# Mutating an antibody Fv against a cadmium resistance regulatory protein

The target is a cadmium resistance regulatory protein from Bacillota, possibly one domain of it. Its binding site is mostly helical, with lysines and histidines lying beside acidic residues and a small hydrophobic patch.

Target sequence: MDVLDKADITCDQTLVETDKVIKVSDFLDKPNIKKYFYALSKISDEKKLKIVFSLIAQESLCVCDIAYILDCSIATASHHLRKLYDENILGREKRGKMAYYFIKDDDLKELFAQLNK

Starting Fv: VH: QVQLQESGAELMKPGASVKLSCKTSGYTFTDYTIEWLKQRPGHGLEWVGEIYPLVNATKYNEKFKGRATFTADTSSNMAYMQLSSLTTEDSAIYYCARLIGPYIDGMAYWGQGTSVTVSS VL: DIVMTQSPSSLSVSAGEKVTLSCKSSQSLSDDDDDDTFLAWYQQKPGQAPKLLIYGASTRASGVPDRFTGSGSGTDFTLTISSVQAEDLAVYYCQNHYWFPFTFGAGTKLELK

Co-folded model of the target and the binder:
């Protein structure tokens, strides 16, 4: 018998702990866990990570603040902020001449703040 | 129709200052940044910096920081660049430009360029 | 600063030929999560201001003919002209618009044989 054939048969056999698999599958299906997966998948690039972490440090920032922090154009900062807003990661409100952005969901805010611990 | 109209050619001596203007029309001036660029023969294009007229926020290329100053007059839709302590290396064509959109980079609208000549 | 390197520096072709211009950046100009890319191409003819051809690496600006095609992501980009015409004789620049300062390549001069 070929070593590769024997290894395949061994992997097929009995190493799956069904009760653990069911518990993990149930955990992954929880609505709050799916929300976190969604948010993390939308902020995995450097500029978006910096935006989110900046908004943990300061509850709200305008597009000019973000452009300065990122060291990019107003247009590029606005592009990323609008994308995160359209994806429901950020909210925004107008204050005077400028739009201010903030993390929309308090649960997401708490999740990200835990990273400082 | 978006238009950027720059001031006329300048003949300058070393050590002087020059102020270039960019008159805009056909769009809401305060919604977009104005980009400033320098082009010397043999050296291609260099970005000098930008101004956001809504709040007068400026960003300068470090190569020009301390010598270039951007201002904007929202009542006349005019952007200005002042360049001080001129040398012969400042002899170039200077452009003002605007991006495609307020969140889309790419310089779609350009002035005709202002020639600055610095000679002793 | 992000260094933009264009090659070749000049190119001599016959009308109707396909040409490919190269632009390489010293750092990625693309977002890691969705590959949004922040690279522009400009055409400049003698005595004229630059004209935007391509933005976002691959999106043609308004009024730009189909024969101009931008492609690439990350650090490697190309501008392709599928059938060169006489009016395409110009210098072509690529430009980083991801991080400040905005930086340009040295340009590729396209000449007709």
């Amino acid at each position: 018998m070929d070593v590769l054939d024997k290894a395949d048969i061994t992997c097929d056999q009995t190493l799956v702990e069904t009760d653990k698999v069911i518990k993990v599958s149930d955990f992954l299906d929880k609505p709050n866990i799916k929300k976190y997966f969604y948010a993390l998948s939308k902020i995995s690039d450097e500029k978006k990570l910096k935006i989110v972490f900046s908004l943990i440090a300061q509850e709200s920032l305008c597009v000019c603040d973000i452009a300065y922090i990122l060291d990019c154009s107003i247009a590029t900062a606005s592009h990323h902020l609008r994308k995160l807003y359209d994806e429901n990661i950020l909210g925004r409100e107008k204050r005077g001449k400028m739009a201010y952005y903030f993390i929309k969901d308090d649960d997401l805010k708490e999740l990200f703040a835990q990273l400082n611990k | 129709q978006v238009q950027l109209q720059e001031s006329g050619a300048e003949l300058m001596k070393p050590g002087a200052s020059v102020k270039l203007s960019c008159k805009t029309s056909g769009y809401t001036f305060t919604d977009y940044t104005i980009e400033w660029l320098k082009q010397r023969p043999g050296h291609g294009l260099e970005w000098v910096g930008e101004i956001y007229p809504l709040v007068n926020a400026t960003k300068y290329n470090e190569k020009f920081k301390g010598r270039a100053t951007f201002t904007a007059d929202t009542s006349s839709n005019m952007a200005y660049m002042q360049l001080s302590s001129l040398t012969t290396e400042d002899s170039a064509i200077y452009y003002c430009a605007r991006l495609i959109g307020p969140y889309i980079d790419g310089m779609a609208y350009w002035g005709q360029g202002t020639s600055v000549t610095v000679s002793s | 600063d992000i260094v933009m390197t264009q090659s070749p520096s000049s190119l001599s072709v016959s009308a109707g030929e396909k040409v490919t211009l190269s632009c390489k950046s010293s750092q990625s100009l693309s977002d890691d999560d969705d590959d949004d890319t922040f690279l522009a191409w400009y055409q400049q003819k003698p005595g004229q201001a630059p004209k935007l051809l391509i933005y976002g690496a691959s999106t043609r600006a308004s009024g730009v003919p189909d024969r101009f095609t931008g492609s690439g992501s990350g650090t490697d980009f190309t501008l392709t002209i599928s059938s060169v015409q006489a009016e395409d004789l110009a210098v072509y620049y690529c430009q980083n618009h991801y991080w400040f300062p905005f930086t340009f390549g040295a340009g590729t001069k396209l000449e007709l044989k």

Numbering is sequential along each chain. All structures and binding effects here are model predictions, not experimental results.

## Round 1: heavy-chain D105T; light-chain D33S, F100L

Heavy-chain D105 hydrogen-bonds to target T76. Light-chain D33 pairs with target K48 but sits near target D45, while light-chain F100 covers target D71, C72 and S73.

Together, the mutations are predicted to improve binding, and this variant becomes the working design. Heavy-chain T105 rests against target A75, and light-chain L100 keeps the packing but loses a backbone hydrogen bond. Light-chain S33 hydrogen-bonds to target D45 and K48, plausibly replacing charge repulsion with a useful contact.

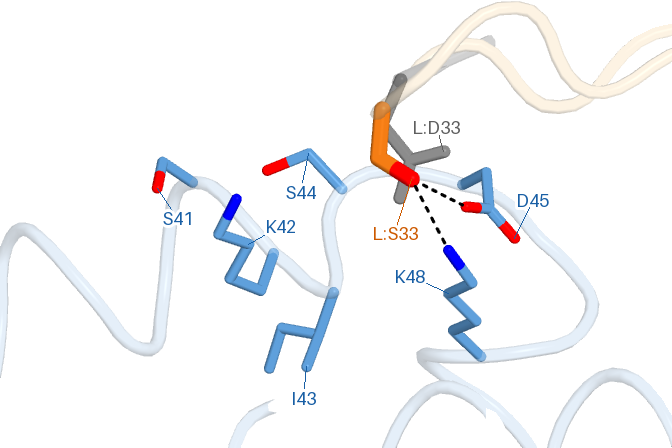
Light-chain D33S, with the old side chain gray and the new one orange, beside target D45 and K48 in blue. Only one of the repeated predictions is pictured each time, with dashes for its possible hydrogen bonds; the text follows the consensus of the predictions, so the two can differ.

## Round 2: light-chain D34S, H97V, L100Q

Light-chain D34 forms salt bridges with target K48 and K83. Light-chain H97 makes a backbone hydrogen bond to target T76, and light-chain L100 covers target D71 to S73.

Predicted affinity decreases sharply, and no reliable pose emerges. Losing both salt bridges is one possible cause.

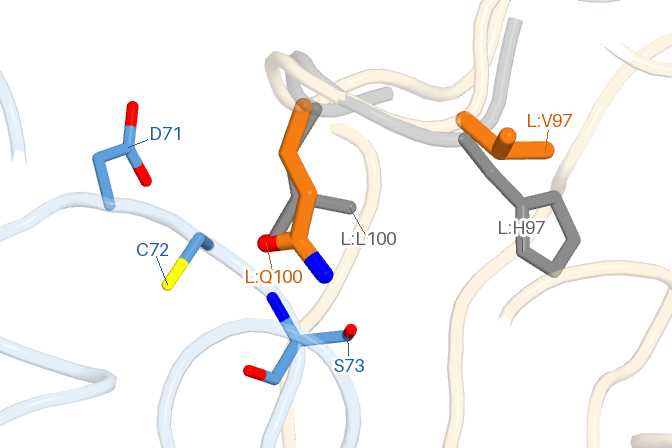
Light-chain L100Q and H97V with target D71, C72 and S73.

## Round 3: heavy-chain K59M, Y103H

Heavy-chain K59 pairs with target D71 and contacts target A67, Y68 and C72. Heavy-chain Y103 lies against target S78, H79 and R82.

This variant is expected to be a stronger binder and becomes the working design. The methionine retains only the packing against target Y68. The histidine keeps the tyrosine's contacts and adds a hydrogen bond to target R82. A compact polar ring may suit this spot, though either mutation could be responsible.

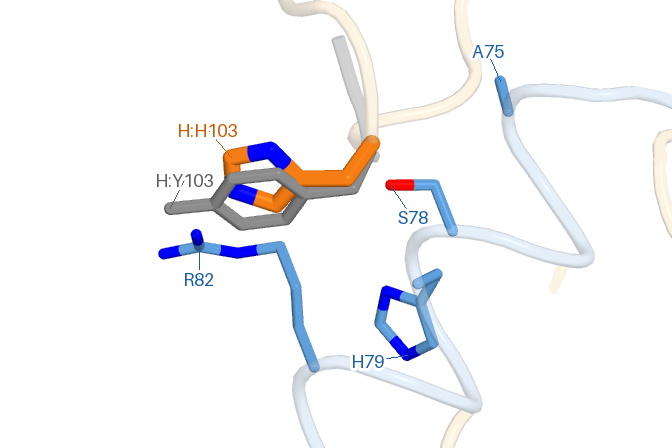
Heavy-chain Y103H with target S78, H79 and R82.

## Round 4: light-chain D32K, Y98L, W99E

Light-chain D32 grazes target S44 and D45, while light-chain Y98 and W99 touch target K47 and E46, respectively.

Predicted affinity is essentially unchanged, so the working design stays. The glutamate forms a salt bridge with target K47, but lost hydrogen bonds to target K47 and H80 may offset it.

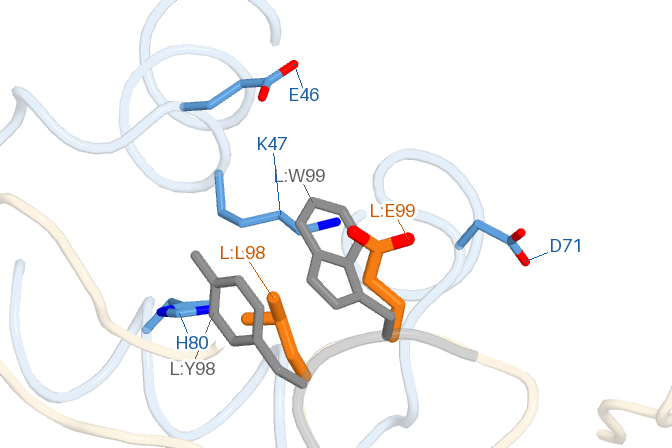
Light-chain Y98L and W99E with target E46 and K47.

## Round 5: heavy-chain L99N; light-chain D32K

Both residues are peripheral: the leucine just reaches target A75, and the aspartate target S44 and D45.

Binding is predicted to stay about the same, and neither mutation is kept. The asparagine remains marginal and the lysine bonds to target D45 through its backbone, suggesting that neither side chain matters much.

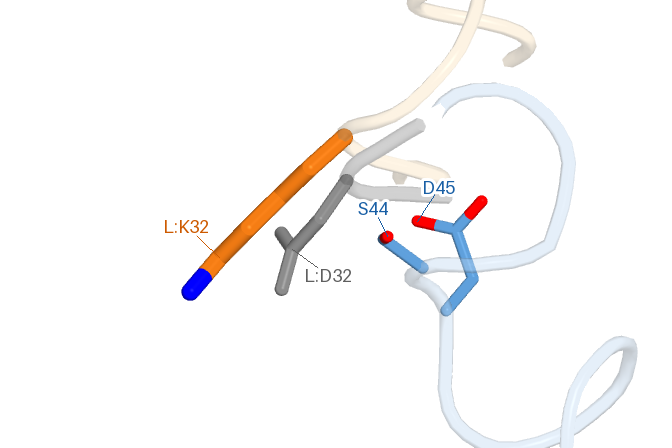
Light-chain D32K with target S44 and D45.

## Round 6: heavy-chain Y52N, A57V; light-chain D31N, D36F

Heavy-chain Y52 spans target C64, I74 and M98, and heavy-chain A57 grazes target C64 and Y68. Light-chain D31 contacts target D45 and H80, and light-chain D36 bonds to target H79 and K83.

The set is predicted to impair binding severely. Heavy-chain N52 reaches only target I74, and target K83 loses its salt bridges to light-chain positions 34 and 36. These losses probably outweigh the valine's added packing.

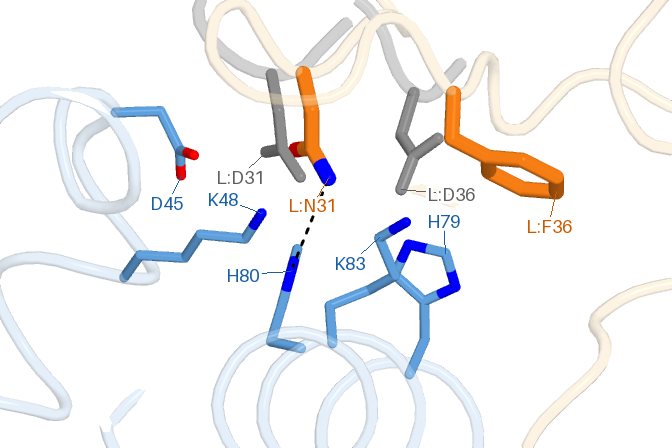
Light-chain D31N and D36F with target H79, H80 and K83.

## Round 7: heavy-chain Y52Q; light-chain D34E, F38N, L100Y

Heavy-chain Y52 covers the hydrophobic patch around target I74. Light-chain D34 bridges target K48 and K83, light-chain F38 meets target H79 and H80, and light-chain L100 lines target D71 to S73.

A much weaker binder is expected, and its placement is uncertain. Removing two aromatic rings may cost packing, and the glutamate's retained charge does not rescue the set.

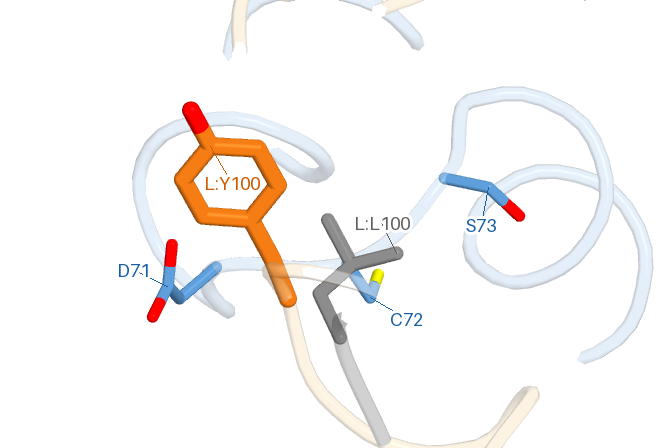
Light-chain L100Y with target D71, C72 and S73.

## Round 8: light-chain S33D, D34T, F38I, F102W

Light-chain S33 hydrogen-bonds to target K42, D45 and K48, beside the salt bridges of light-chain D34. The two phenylalanines touch target H79, H80 and S73.

Predicted affinity decreases steeply, with no dependable structure to explain why. Moving the acid one position earlier may misplace its charge.

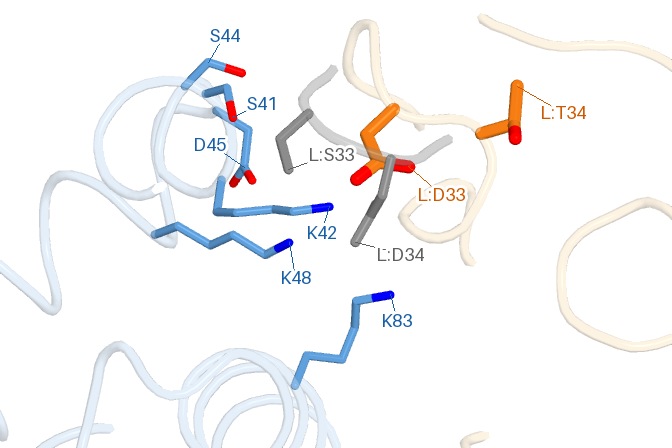
Light-chain S33D and D34T with target D45, K48 and K83.

## Round 9: heavy-chain Y52R, T58L; light-chain D31R, D34Y

Heavy-chain Y52 occupies the hydrophobic patch, and the heavy-chain T58 backbone bonds to target Y68. Light-chain D31 contacts target D45 and H80, and light-chain D34 target K48 and K83.

These mutations are predicted to impair binding greatly, leaving the pose unresolved. Adding two arginines while removing two acids probably suits this lysine-rich site poorly.

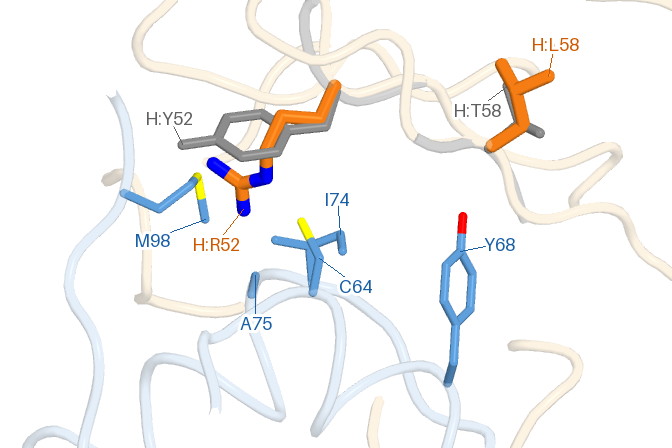
Heavy-chain Y52R and T58L, overlaid on the working design's pose, with target C64, Y68, I74 and M98.

## Round 10: heavy-chain T58Q, P102A; light-chain S33T, Y98L

Heavy-chain T58 bonds to target Y68, and heavy-chain P102 skims target A75 and S78. Light-chain S33 bonds to target K42, D45 and K48, and light-chain Y98 to target K47.

The variant is expected to be a weaker binder. Heavy-chain contacts persist, but the light chain loses hydrogen bonds to target K42, D45, K47 and H80. Threonine's extra methyl may fit less well than serine.

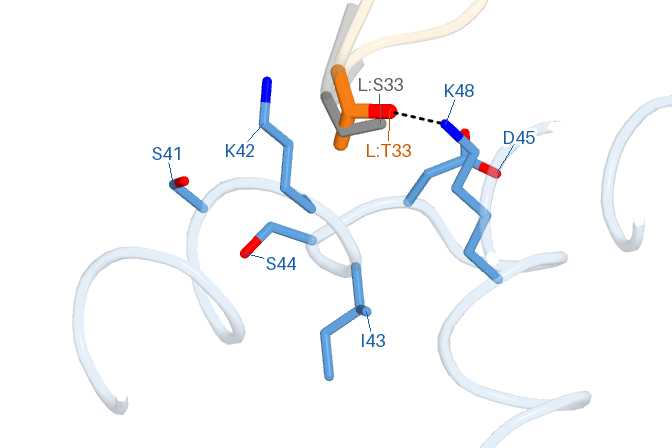
Light-chain S33T with target K42, D45 and K48.

## Round 11: heavy-chain A57V; light-chain D36T

The alanine lightly contacts target C64 and Y68, while the aspartate bonds to target H79 and K83.

Predicted affinity decreases. The valine packs more fully and the threonine keeps the bond to target H79, but target K83 loses both salt bridges. That is the likely cost, as in round 6, although both rounds also share the valine.

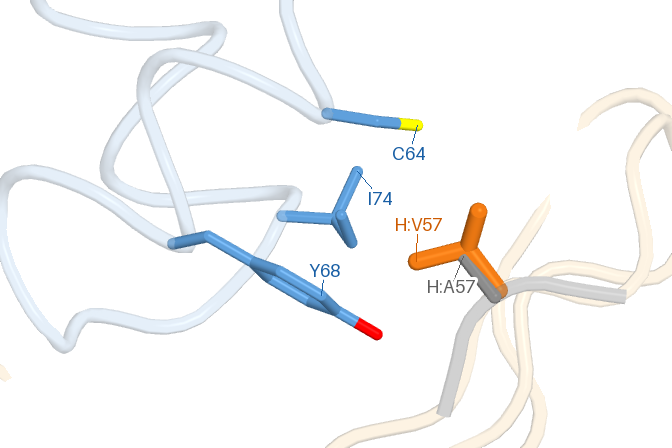
Heavy-chain A57V with target C64 and Y68.

## Round 12: heavy-chain L54F, H103Y; light-chain S33D, L100F

Heavy-chain L54 touches target K97. The other three mutations restore starting residues at positions contacting target R82, D45 and D71, respectively.

A large decrease in affinity is predicted. Heavy-chain F54 reaches target M98, but heavy-chain Y52 loses that contact. Light-chain D33 again faces target D45, probably reviving the repulsion.

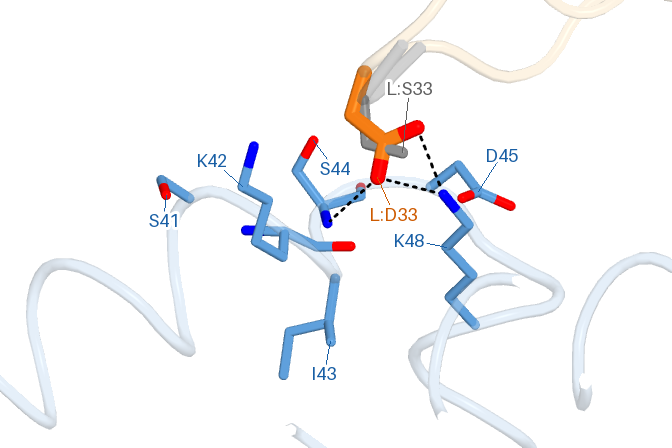
Light-chain S33D with target S44, D45 and K48.

## Round 13: light-chain D31L, D32Y, D34M, W99K

The three aspartates lie along target D45, K48, H80 and K83, and the tryptophan rests on target E46.

The result is expected to be a far weaker binder and cannot be placed reliably. Stripping acids from this loop plausibly removes its attraction to the target's lysines.

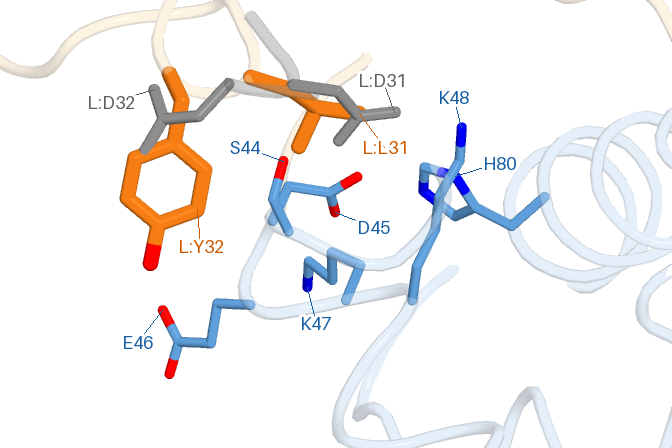
Light-chain D31L and D32Y with target D45, K48 and H80.

## Round 14: light-chain S33D, D34G, L100F

The serine bonds to target K42, D45 and K48, the aspartate bridges target K48 and K83, and the leucine covers target D71 to S73.

Predicted affinity decreases markedly. Light-chain G34 makes no lasting contact, yet light-chain D33 takes over both salt bridges, so the contacts do not readily explain the loss. Glycine may loosen the loop.

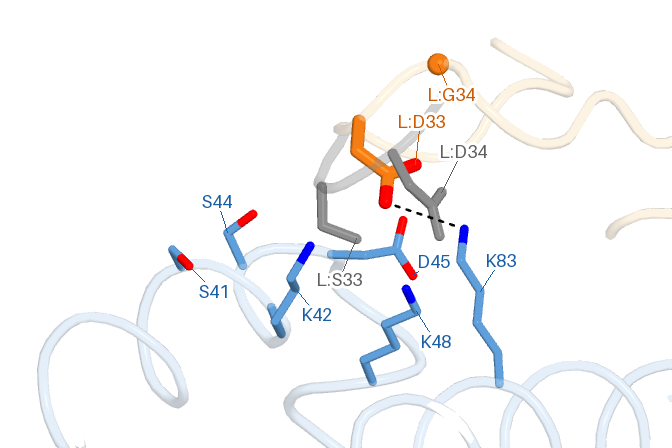
Light-chain S33D and D34G with target K48 and K83.

## Round 15: heavy-chain P102Y, H103Y; light-chain S33D

Heavy-chain P102 skims target A75 and S78, and heavy-chain H103 engages target S78, H79 and R82. Light-chain S33 bonds to target K42, D45 and K48.

The combination is predicted to impair binding badly. Heavy-chain Y102 gains packing against target S78, but heavy-chain Y103 loses target H79, and light-chain D33 approaches the like-charged target D45. The last two effects may both contribute.

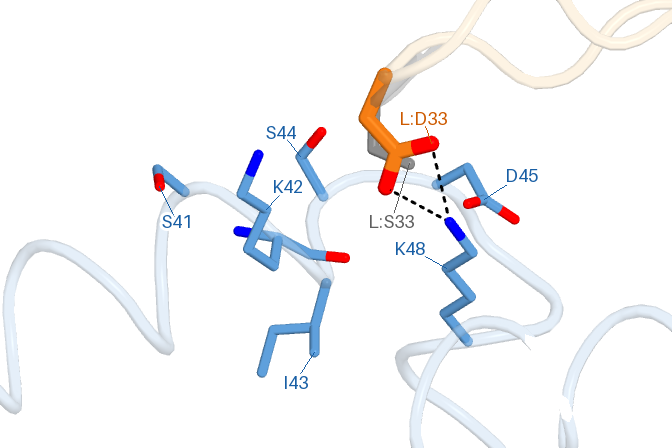
Light-chain S33D with target D45 and K48.

## Round 16: heavy-chain L99N; light-chain Y98L, W99E, F102N

Heavy-chain L99 grazes target A75. Light-chain Y98, W99 and F102 touch target K47, E46 and S73, respectively.

Predicted affinity increases, and all four mutations enter the working design. Light-chain E99 and D31 form salt bridges with target K47 and K48, respectively, while light-chain N102 scarcely reaches target S73. Charge pairing may help, but the same bridges bring no gain in round 4, so no single mutation can be credited.

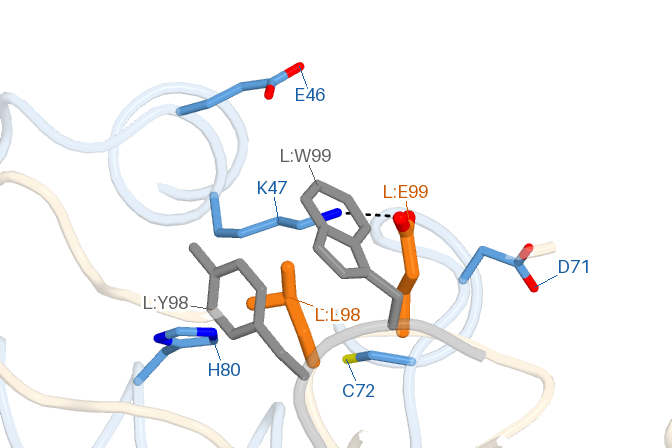
Light-chain Y98L and W99E with target E46, K47 and D71.

## The resulting design

The best design combines rounds 1, 3 and 16. It is expected to be a much stronger binder than the starting Fv, and its interface is modelled with confidence.

Final Fv: VH: QVQLQESGAELMKPGASVKLSCKTSGYTFTDYTIEWLKQRPGHGLEWVGEIYPLVNATMYNEKFKGRATFTADTSSNMAYMQLSSLTTEDSAIYYCARNIGPHITGMAYWGQGTSVTVSS VL: DIVMTQSPSSLSVSAGEKVTLSCKSSQSLSDDSDDDTFLAWYQQKPGQAPKLLIYGASTRASGVPDRFTGSGSGTDFTLTISSVQAEDLAVYYCQNHLELPNTFGAGTKLELK

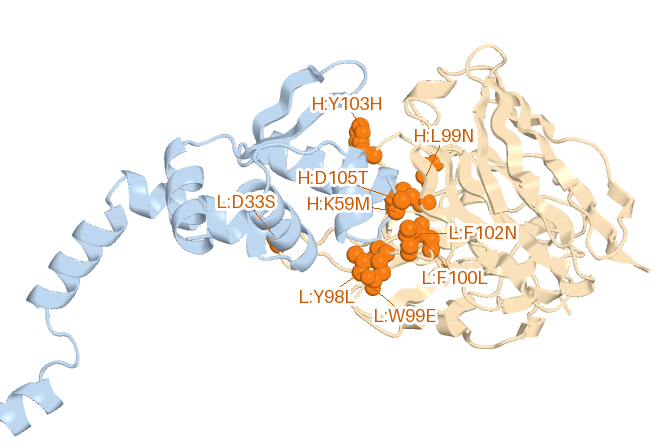
The final complex, with the target pale blue, the binder pale orange and side chains that differ from the start as orange spheres.

## What the target wants from a binder

Because the mutations come in groups, each preference is an inference. The predictions favor light-chain acids facing target K47, K48 and K83, especially aspartates at 34 and 36, with possible help from light-chain D31 and E99. At light-chain 33, beside target D45, they favor a small, neutral serine.

Packing rests on aromatic heavy-chain Y52 at the hydrophobic patch, light-chain F38 against target H79 and H80, and light-chain L100 along target D71 to S73. Heavy-chain M59, H103 and T105 accompany predicted gains, while heavy-chain 99 and light-chain 32 appear tolerant.

The predictions disfavor replacing light-chain D34, even with glutamate, restoring an acid at light-chain 33, leaving target K83 unpaired, or removing the rings of heavy-chain Y52 and light-chain F38.